Interviewer: A tyrosine flanked by histidines on one helix marks this site on a MarR family EPS-associated transcriptional regulator from Burkholderiales.

The target sequence is: MNPAGNLDAAVSHADDASALDALRLLQERPELSQRELSRQLGLSLGKTHYLLHALLDKGLLKVKNFRQADNKMAYAYLLTPKGIRAKVALTRSFLARKEAEFEQLQATIARLRQEVQHDHTPHTGPDH

The starting minibinder, 74 residues long, is: NKELERLADRQTELYVELAELLEAGNDGPAAFKVQQKMSDVFKEAKEVAGGDKEAFDEFLDMIGEGIEEAEEAQ

Modelled complex:
């Protein structure tokens, strides 16, 4: 099974971090309102609504109602088994991407440090 | 864009319909049908926006305002 391929339409590109954050938040606090989720994600309410529906559309979440202690009806966004697997795959993919970016940055810094040291090293002329 | 405004209004109506179904304890086939209709509105809005990201973001902002107003009316 290719978990990254299964998530491509809902979570590709710059939205991977937001999708992972949404799945993490909802796994821990499934009763978060769209407004509270919007604040936690740092997204507008409309963008949050769109993201949630993309995740619902892919079968990573489902909406269930439940009765709160004050006898009021409420609803929650619950991760499906597919959603749990997608969260794991997204975490691994995101981590791998960030590690690769870190290695590239380190290589760039090493090259720049070498160029500065070479440019500042006095040339003593030929001894041999 | 008038068509994106109509689609945003429709999405807000569908949001209210879904909330009412869930509040009534109906989280089965009727709720899934409303969710499918909401997905269809998003697909239509993307087609109408035609790759114009700013227009699509405005559409999403209108939805956010509509949801906020609907929740305040409760």
């Amino acid at each position: 099974m290719n978990p990254a391929g299964n998530l491509d339409a809902a979570v590709s590109h710059a939205d991977d971090a937001s999708a992972l954050d949404a799945l993490r938040l909802l796994q821990e606090r499934p009763e978060l309102s769209q407004r509270e989720l919007s604040r936690q994600l740092g997204l507008s309410l409309g963008k949050t609504h769109y993201l949630l529906h993309a995740l619902l559309d892919k079968g990573l979440l489902k909406v269930k109602n439940f009765r709160q202690a004050d006898n009021k009806m409420a609803y929650a966004y619950l991760l499906t088994p597919k959603g749990i697997r997608a969260k794991v795959a997204l975490t691994r993919s995101f981590l791998a991407r960030k590690e690769a970016e870190f290695e590239q940055l380190q290589a760039t810094i090493a090259r720049l440090r070498q160029e500065v040291q070479h440019d500042h090293t006095p040339h003593t002329g030929p001894d041999h | 864009n008038k068509e994106l405004e109509r689609l945003a209004d429709r999405q807000t109506e569908l949001y209210v319909e879904l909330a009412e179904l869930l509040e009534a304890g109906n989280d089965g086939p009727a709720a899934f049908k409303v969710q499918q209709k909401m997905s269809d509105v998003f697909k239509e809005a993307k087609e109408v926006a035609g790759g114009d990201k700013e227009a699509f973001d405005e559409f999403l902002d209108m939805i956010g305002e509509g949801i906020e107003e609907a929740e305040e009316a409760q």

How do they meet?

Designer: All the structures and effects here are computed predictions, and none is confirmed by experiment. The binder's F42 lies against the target's H49, Y50 and H53, while its third helix covers the target's L45 through Y50. To one side, binder L22 and D27 meet the target's strands; to the other, binder E68 pairs with target R35.

Interviewer: The first step combines M38E, G64P and E68R in the binder. What happens?

Designer: The combination is predicted to diminish binding. Originally, M38 rests against target H53, G64 grazes target L45 and G46, and E68 forms a salt bridge with target R35. The variant has no reliable placement. Charge reversal, proline within a helix and a lost nonpolar contact are all plausible costs.

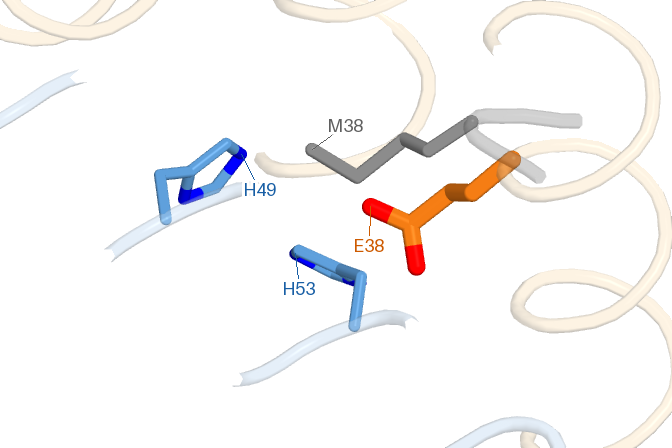
M38E beside target H49 and H53, with the old side chain gray, the new one orange and target residues blue. In every panel, a dashed line is a polar contact in that particular model; the text goes by what most predictions agree on, which may be fewer bonds.

Interviewer: What about G25A, D27Y and F56M?

Designer: They are predicted to diminish binding sharply. In the binder's loop, G25 skims target N65 and M73, and D27 pairs with target K64; on the third helix, F56 meets target Y50. The variant's position is uncertain, so I can only suspect the lost charge, the lost ring or a less flexible loop.

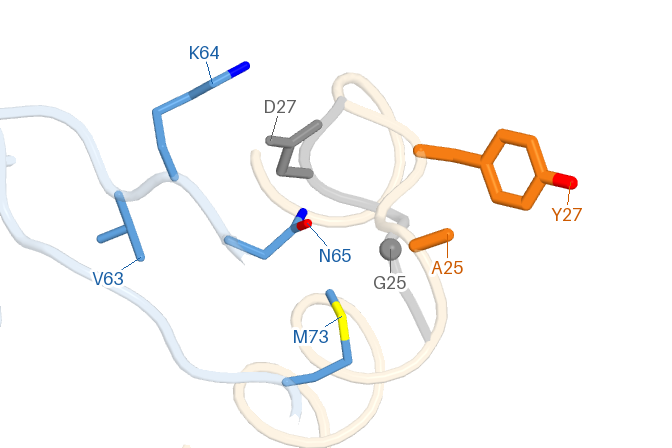
D27Y and G25A, overlaid on the earlier pose, near target V63, K64, N65 and M73.

Interviewer: And Q11E alone?

Designer: That single substitution is predicted to diminish binding greatly. Q11, on the first helix, hydrogen-bonds to target H49, and no dependable complex emerges with glutamate. The shapes are similar, but glutamate adds a charge and cannot donate a hydrogen bond, which suggests that the neutral amide matters.

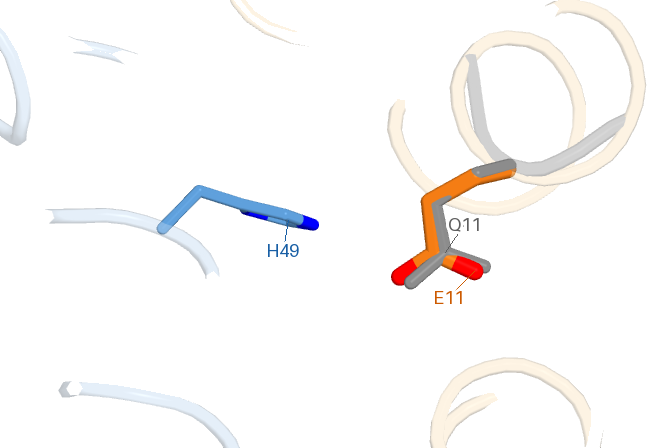
Q11E, overlaid on the earlier pose, beside target H49.

Interviewer: How does N26L fare?

Designer: Leucine here is predicted to diminish binding. N26 only brushes target N65, and the variant cannot be placed with confidence, so contacts explain little. Asparagine may suit the loop's backbone shape better.

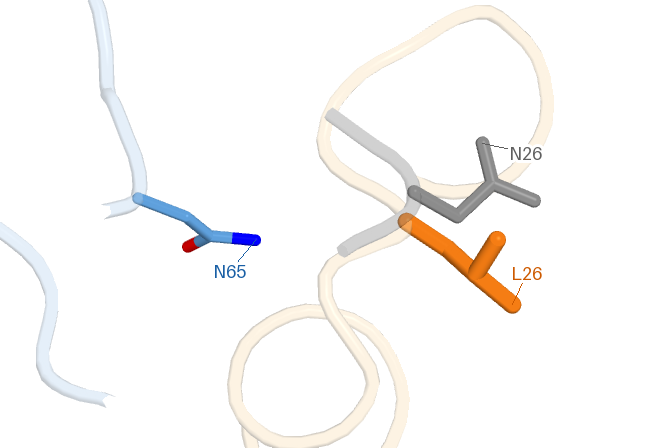
N26L next to target N65.

Interviewer: What does L22N do?

Designer: It is predicted to diminish binding, leaving the starting design as the running best. L22, on the first helix, nestles against target V63 and Y75. The new arrangement is unresolved, but a short polar side chain probably covers that nonpolar patch poorly.

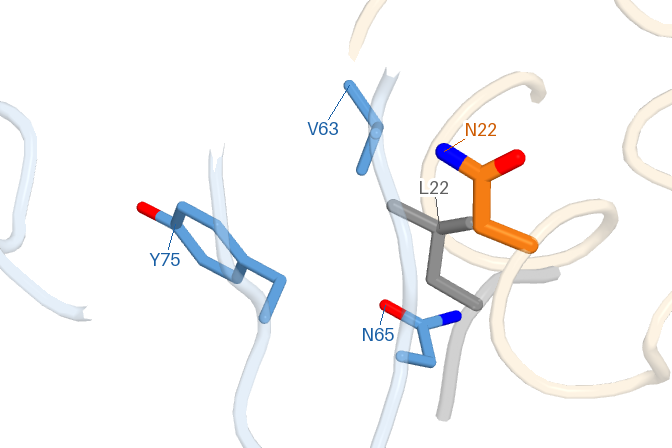
L22N with target V63, N65 and Y75.

Interviewer: Next come E23K, Q35I and G50A. What is the result?

Designer: Together they are predicted to boost binding greatly, and all three enter the running best. On the second helix, Q35 only skims target H53, L56 and V63, whereas I35 settles against H53. Binder position 23 grazes target M73 before and after, and position 50 has no stable contact. Better nonpolar packing is a reasonable explanation, though this step cannot credit any one substitution.

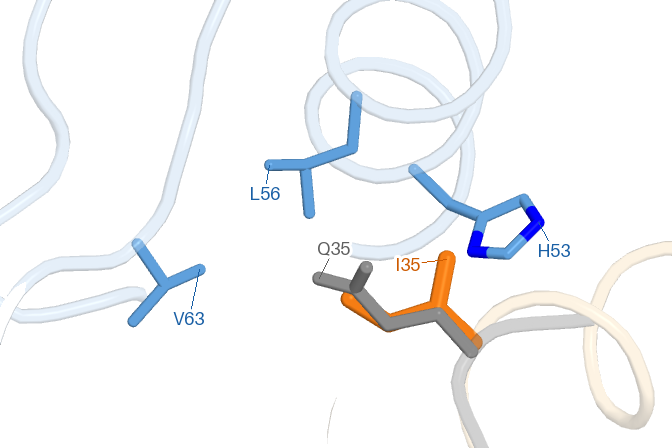
Q35I among target H53, L56 and V63.

Interviewer: On that background, what follows from G25A, F42H and E71L?

Designer: This set is predicted to diminish binding severely. In the running best, F42 spans target H49, Y50 and H53, E71 forms a salt bridge with target R35, and G25 lightly meets target N65. The variant lacks a trustworthy pose. A smaller, more polar central ring could hurt, as could losing the acid.

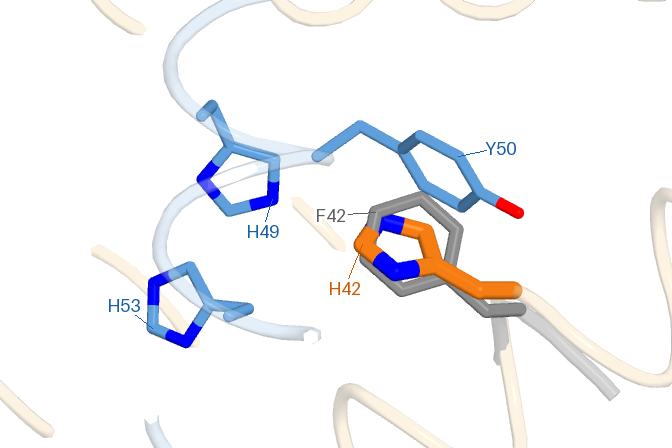
F42H facing target H49, Y50 and H53.

Interviewer: Suppose the binder takes D27Y, D57W and E71Y.

Designer: Those aromatics are predicted to diminish binding substantially. Y27 still hydrogen-bonds to target N65 but gives up the contact with target K64. W57 leans on target K47, which the aspartate hardly reaches. Y71 lies against target R35 without the salt bridge, and binder E68 loses touch with target L45. Added bulk apparently fails to replace acids near these positive target residues.

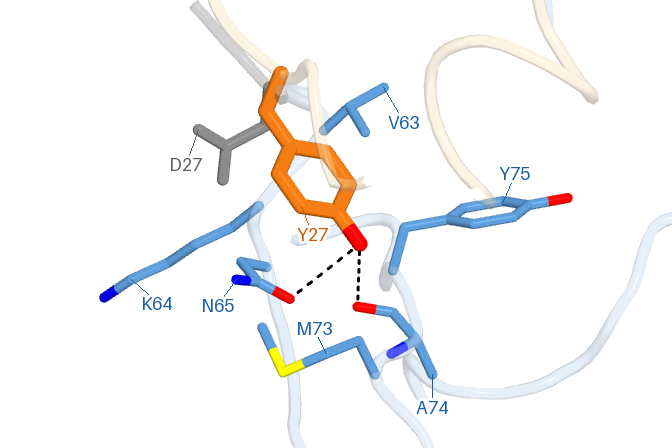
D27Y with target V63, K64, N65, M73, A74 and Y75.

Interviewer: How about L22M, F56P and E71Q?

Designer: These too are predicted to diminish binding steeply. Beforehand, L22 contacts target V63 and Y75 and bonds through its backbone to target N65, F56 meets target Y50, and E71 pairs with target R35. No convincing complex remains. Proline could disrupt the third helix, but its effect is not isolated.

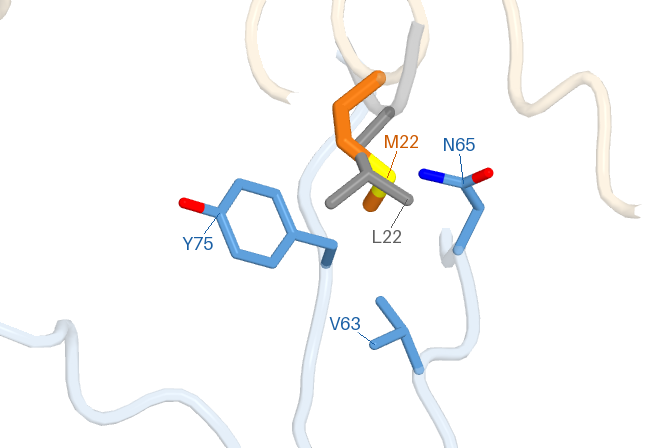
L22M, overlaid on the earlier pose, near target V63, N65 and Y75.

Interviewer: And L22K with K46H and E47N?

Designer: Predicted binding is about unchanged, so the running best stays. K22 lies along target M73, A74 and Y75, where leucine meets V63 and Y75. H46 keeps the hydrogen bond to target Y50, and binder position 47 stays out of steady contact. Binder N26 gains a backbone hydrogen bond to target Y75, and binder I35 reaches target V63. Lysine's long carbon chain may supply packing that asparagine cannot, although the accompanying substitutions could mask a cost.

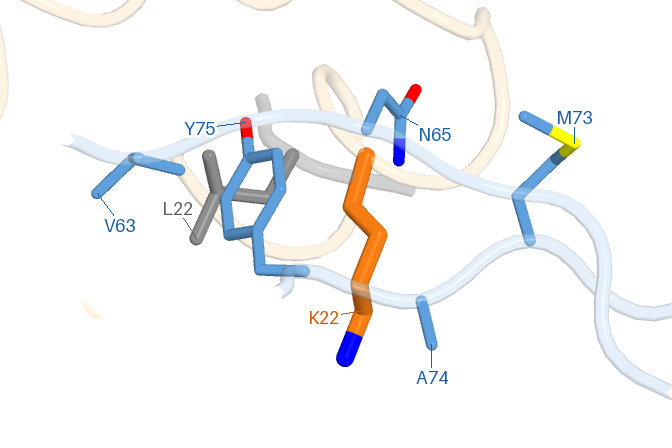
L22K beside target V63, N65, M73, A74 and Y75.

Interviewer: What comes of S39A by itself?

Designer: Alanine is predicted to boost binding, and it joins the running best. On the second helix, S39 hydrogen-bonds to target D57 and has a backbone hydrogen bond with target H53. A39 simply rests against that aspartate. Serine's bonds may not repay the cost of shedding water, and alanine also favors a helix.

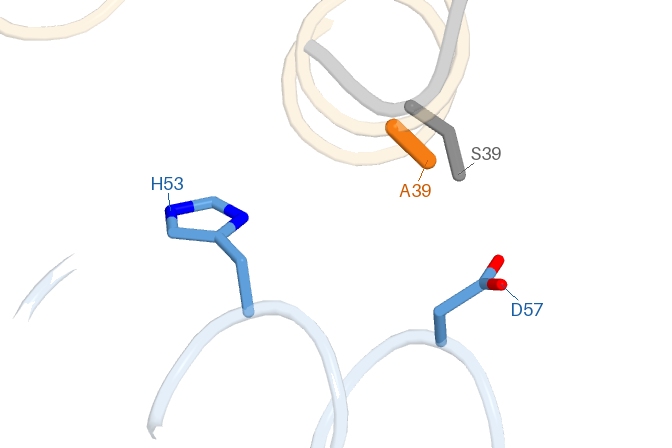
S39A next to target H53 and D57.

Interviewer: Where do K23A, D57I and E68D take the binder?

Designer: They are predicted to diminish binding heavily. K23 and binder D57 make only glancing contact with target M73 and K47, respectively, while E68 pairs with target R35 and lies against target L45. The variant's placement is unreliable. Aspartate keeps the charge but may lack the reach, and the other changes could contribute.

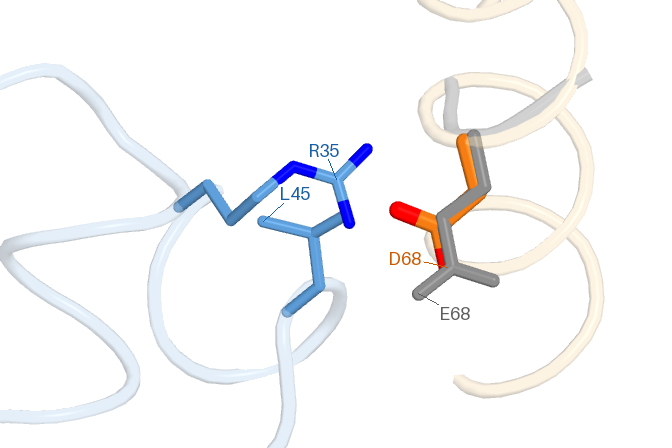
E68D, overlaid on the earlier pose, near target R35 and L45.

Interviewer: What is the effect of Q11R, A39N and F42M?

Designer: The trio is predicted to diminish binding drastically. It replaces the amide bonded to target H49, the small side chain against target D57, and the ring across target H49, Y50 and H53. With no credible new pose, crowding and lost aromatic packing remain inferences.

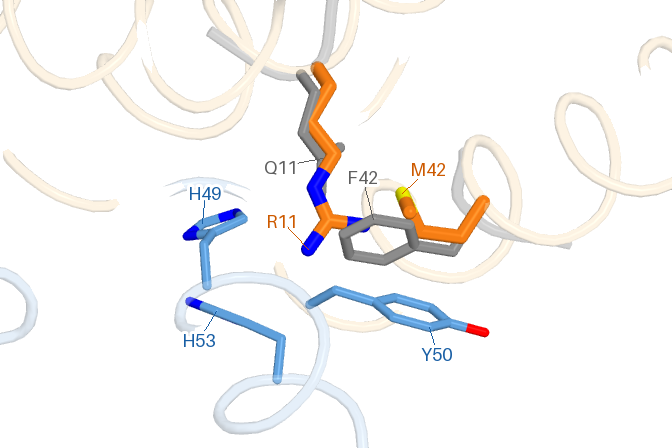
F42M and Q11R with target H49, Y50 and H53.

Interviewer: How do M38Q, F56W and E71R compare with the running best?

Designer: This step is predicted to diminish binding. Q38 keeps methionine's contact with target H53 and adds a hydrogen bond, W56 still meets target Y50, and binder G25 gains a backbone bond to target N65. However, R71 puts a positive charge beside target R35 in place of a salt bridge, and binder Q11 loses its bond to target H49. Those losses seem to outweigh the gains.

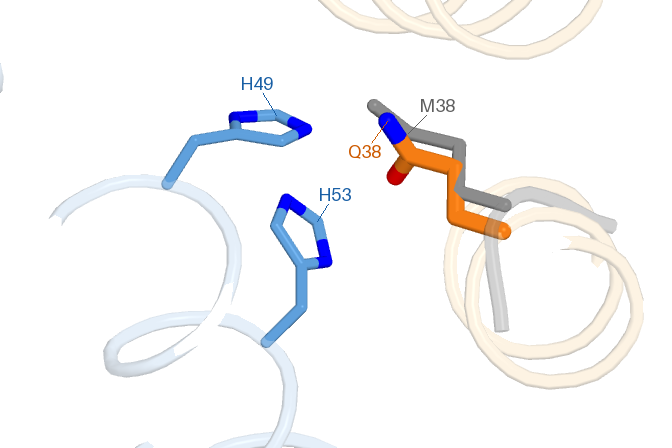
M38Q beside target H49 and H53.

Interviewer: And the substitution E20D?

Designer: It leaves predicted binding essentially level and is not kept. Neither acid makes lasting contact with the target from this first-helix position. Binder G25 picks up a backbone hydrogen bond to target N65, without evident benefit.

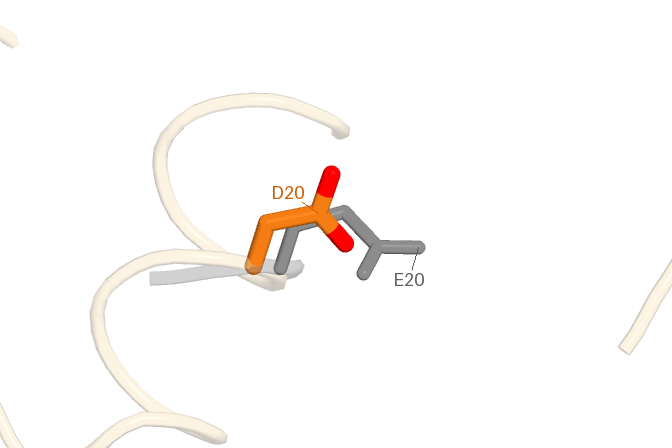
E20D, with no target residue close enough to draw.

Interviewer: What about K23A, N26D and M38Q?

Designer: The three are predicted to diminish binding. Position 23 still grazes target M73, but D26 loses asparagine's backbone hydrogen bond to target N65. Q38 stays against target H53, while binder Q11 again loses its bond to target H49. That loss accompanies both sets containing M38Q, hinting that methionine helps position Q11, though neither set isolates it.

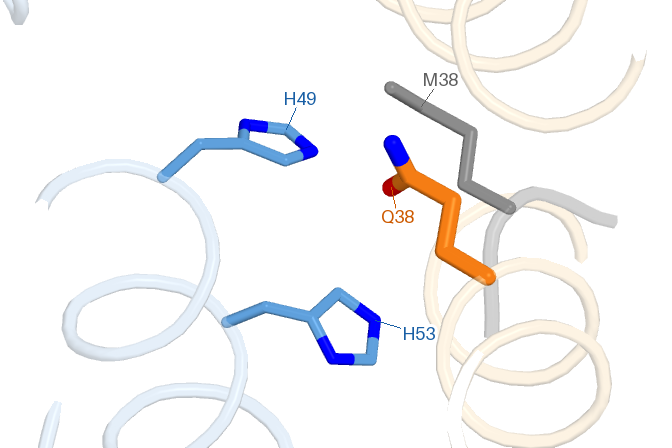
M38Q near target H49 and H53.

Interviewer: Which design is best overall?

Designer: The one carrying E23K, Q35I, S39A and G50A, which together are predicted to boost binding greatly over the start, with a confidently modelled interface.

Its sequence is: NKELERLADRQTELYVELAELLKAGNDGPAAFKVIQKMADVFKEAKEVAAGDKEAFDEFLDMIGEGIEEAEEAQ

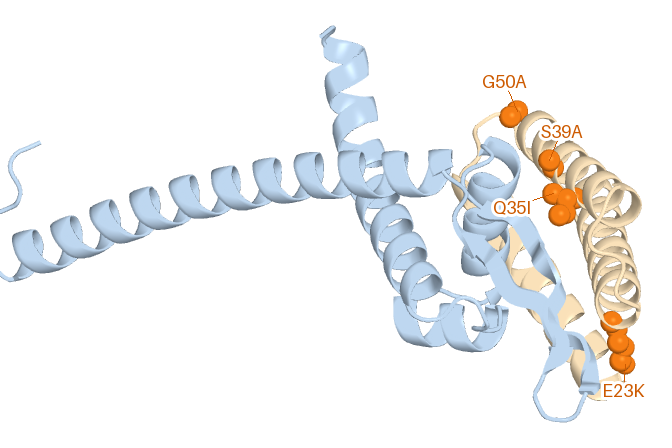
The whole final complex, with the target pale blue, the binder pale orange and side chains that differ from the start as orange spheres.

Interviewer: So what does this target want from a binder?

Designer: The predictions favor a largely nonpolar surface over the target helix bearing H49, Y50 and H53. The binder supplies aromatic F42 and F56, surrounded by M38, L60, I63 and I67, with a small alanine at 39. Isoleucine at 35 belongs to a favorable combination, and position 22 appears to need enough hydrocarbon to cover target Y75.

Around that surface, they favor specific polar partners: neutral Q11 for target H49, a hydrogen-bonding side chain at 46 for target Y50, N26 and D27 for target K64 and N65, and glutamates at 68 and 71 for target R35.

They argue most directly against glutamate at binder position 11, asparagine at 22 and leucine at 26. Less directly, since the evidence comes from combined substitutions, they discourage prolines in the third helix, replacing F42, and removing, shortening or reversing the acids that face the target's positive charges.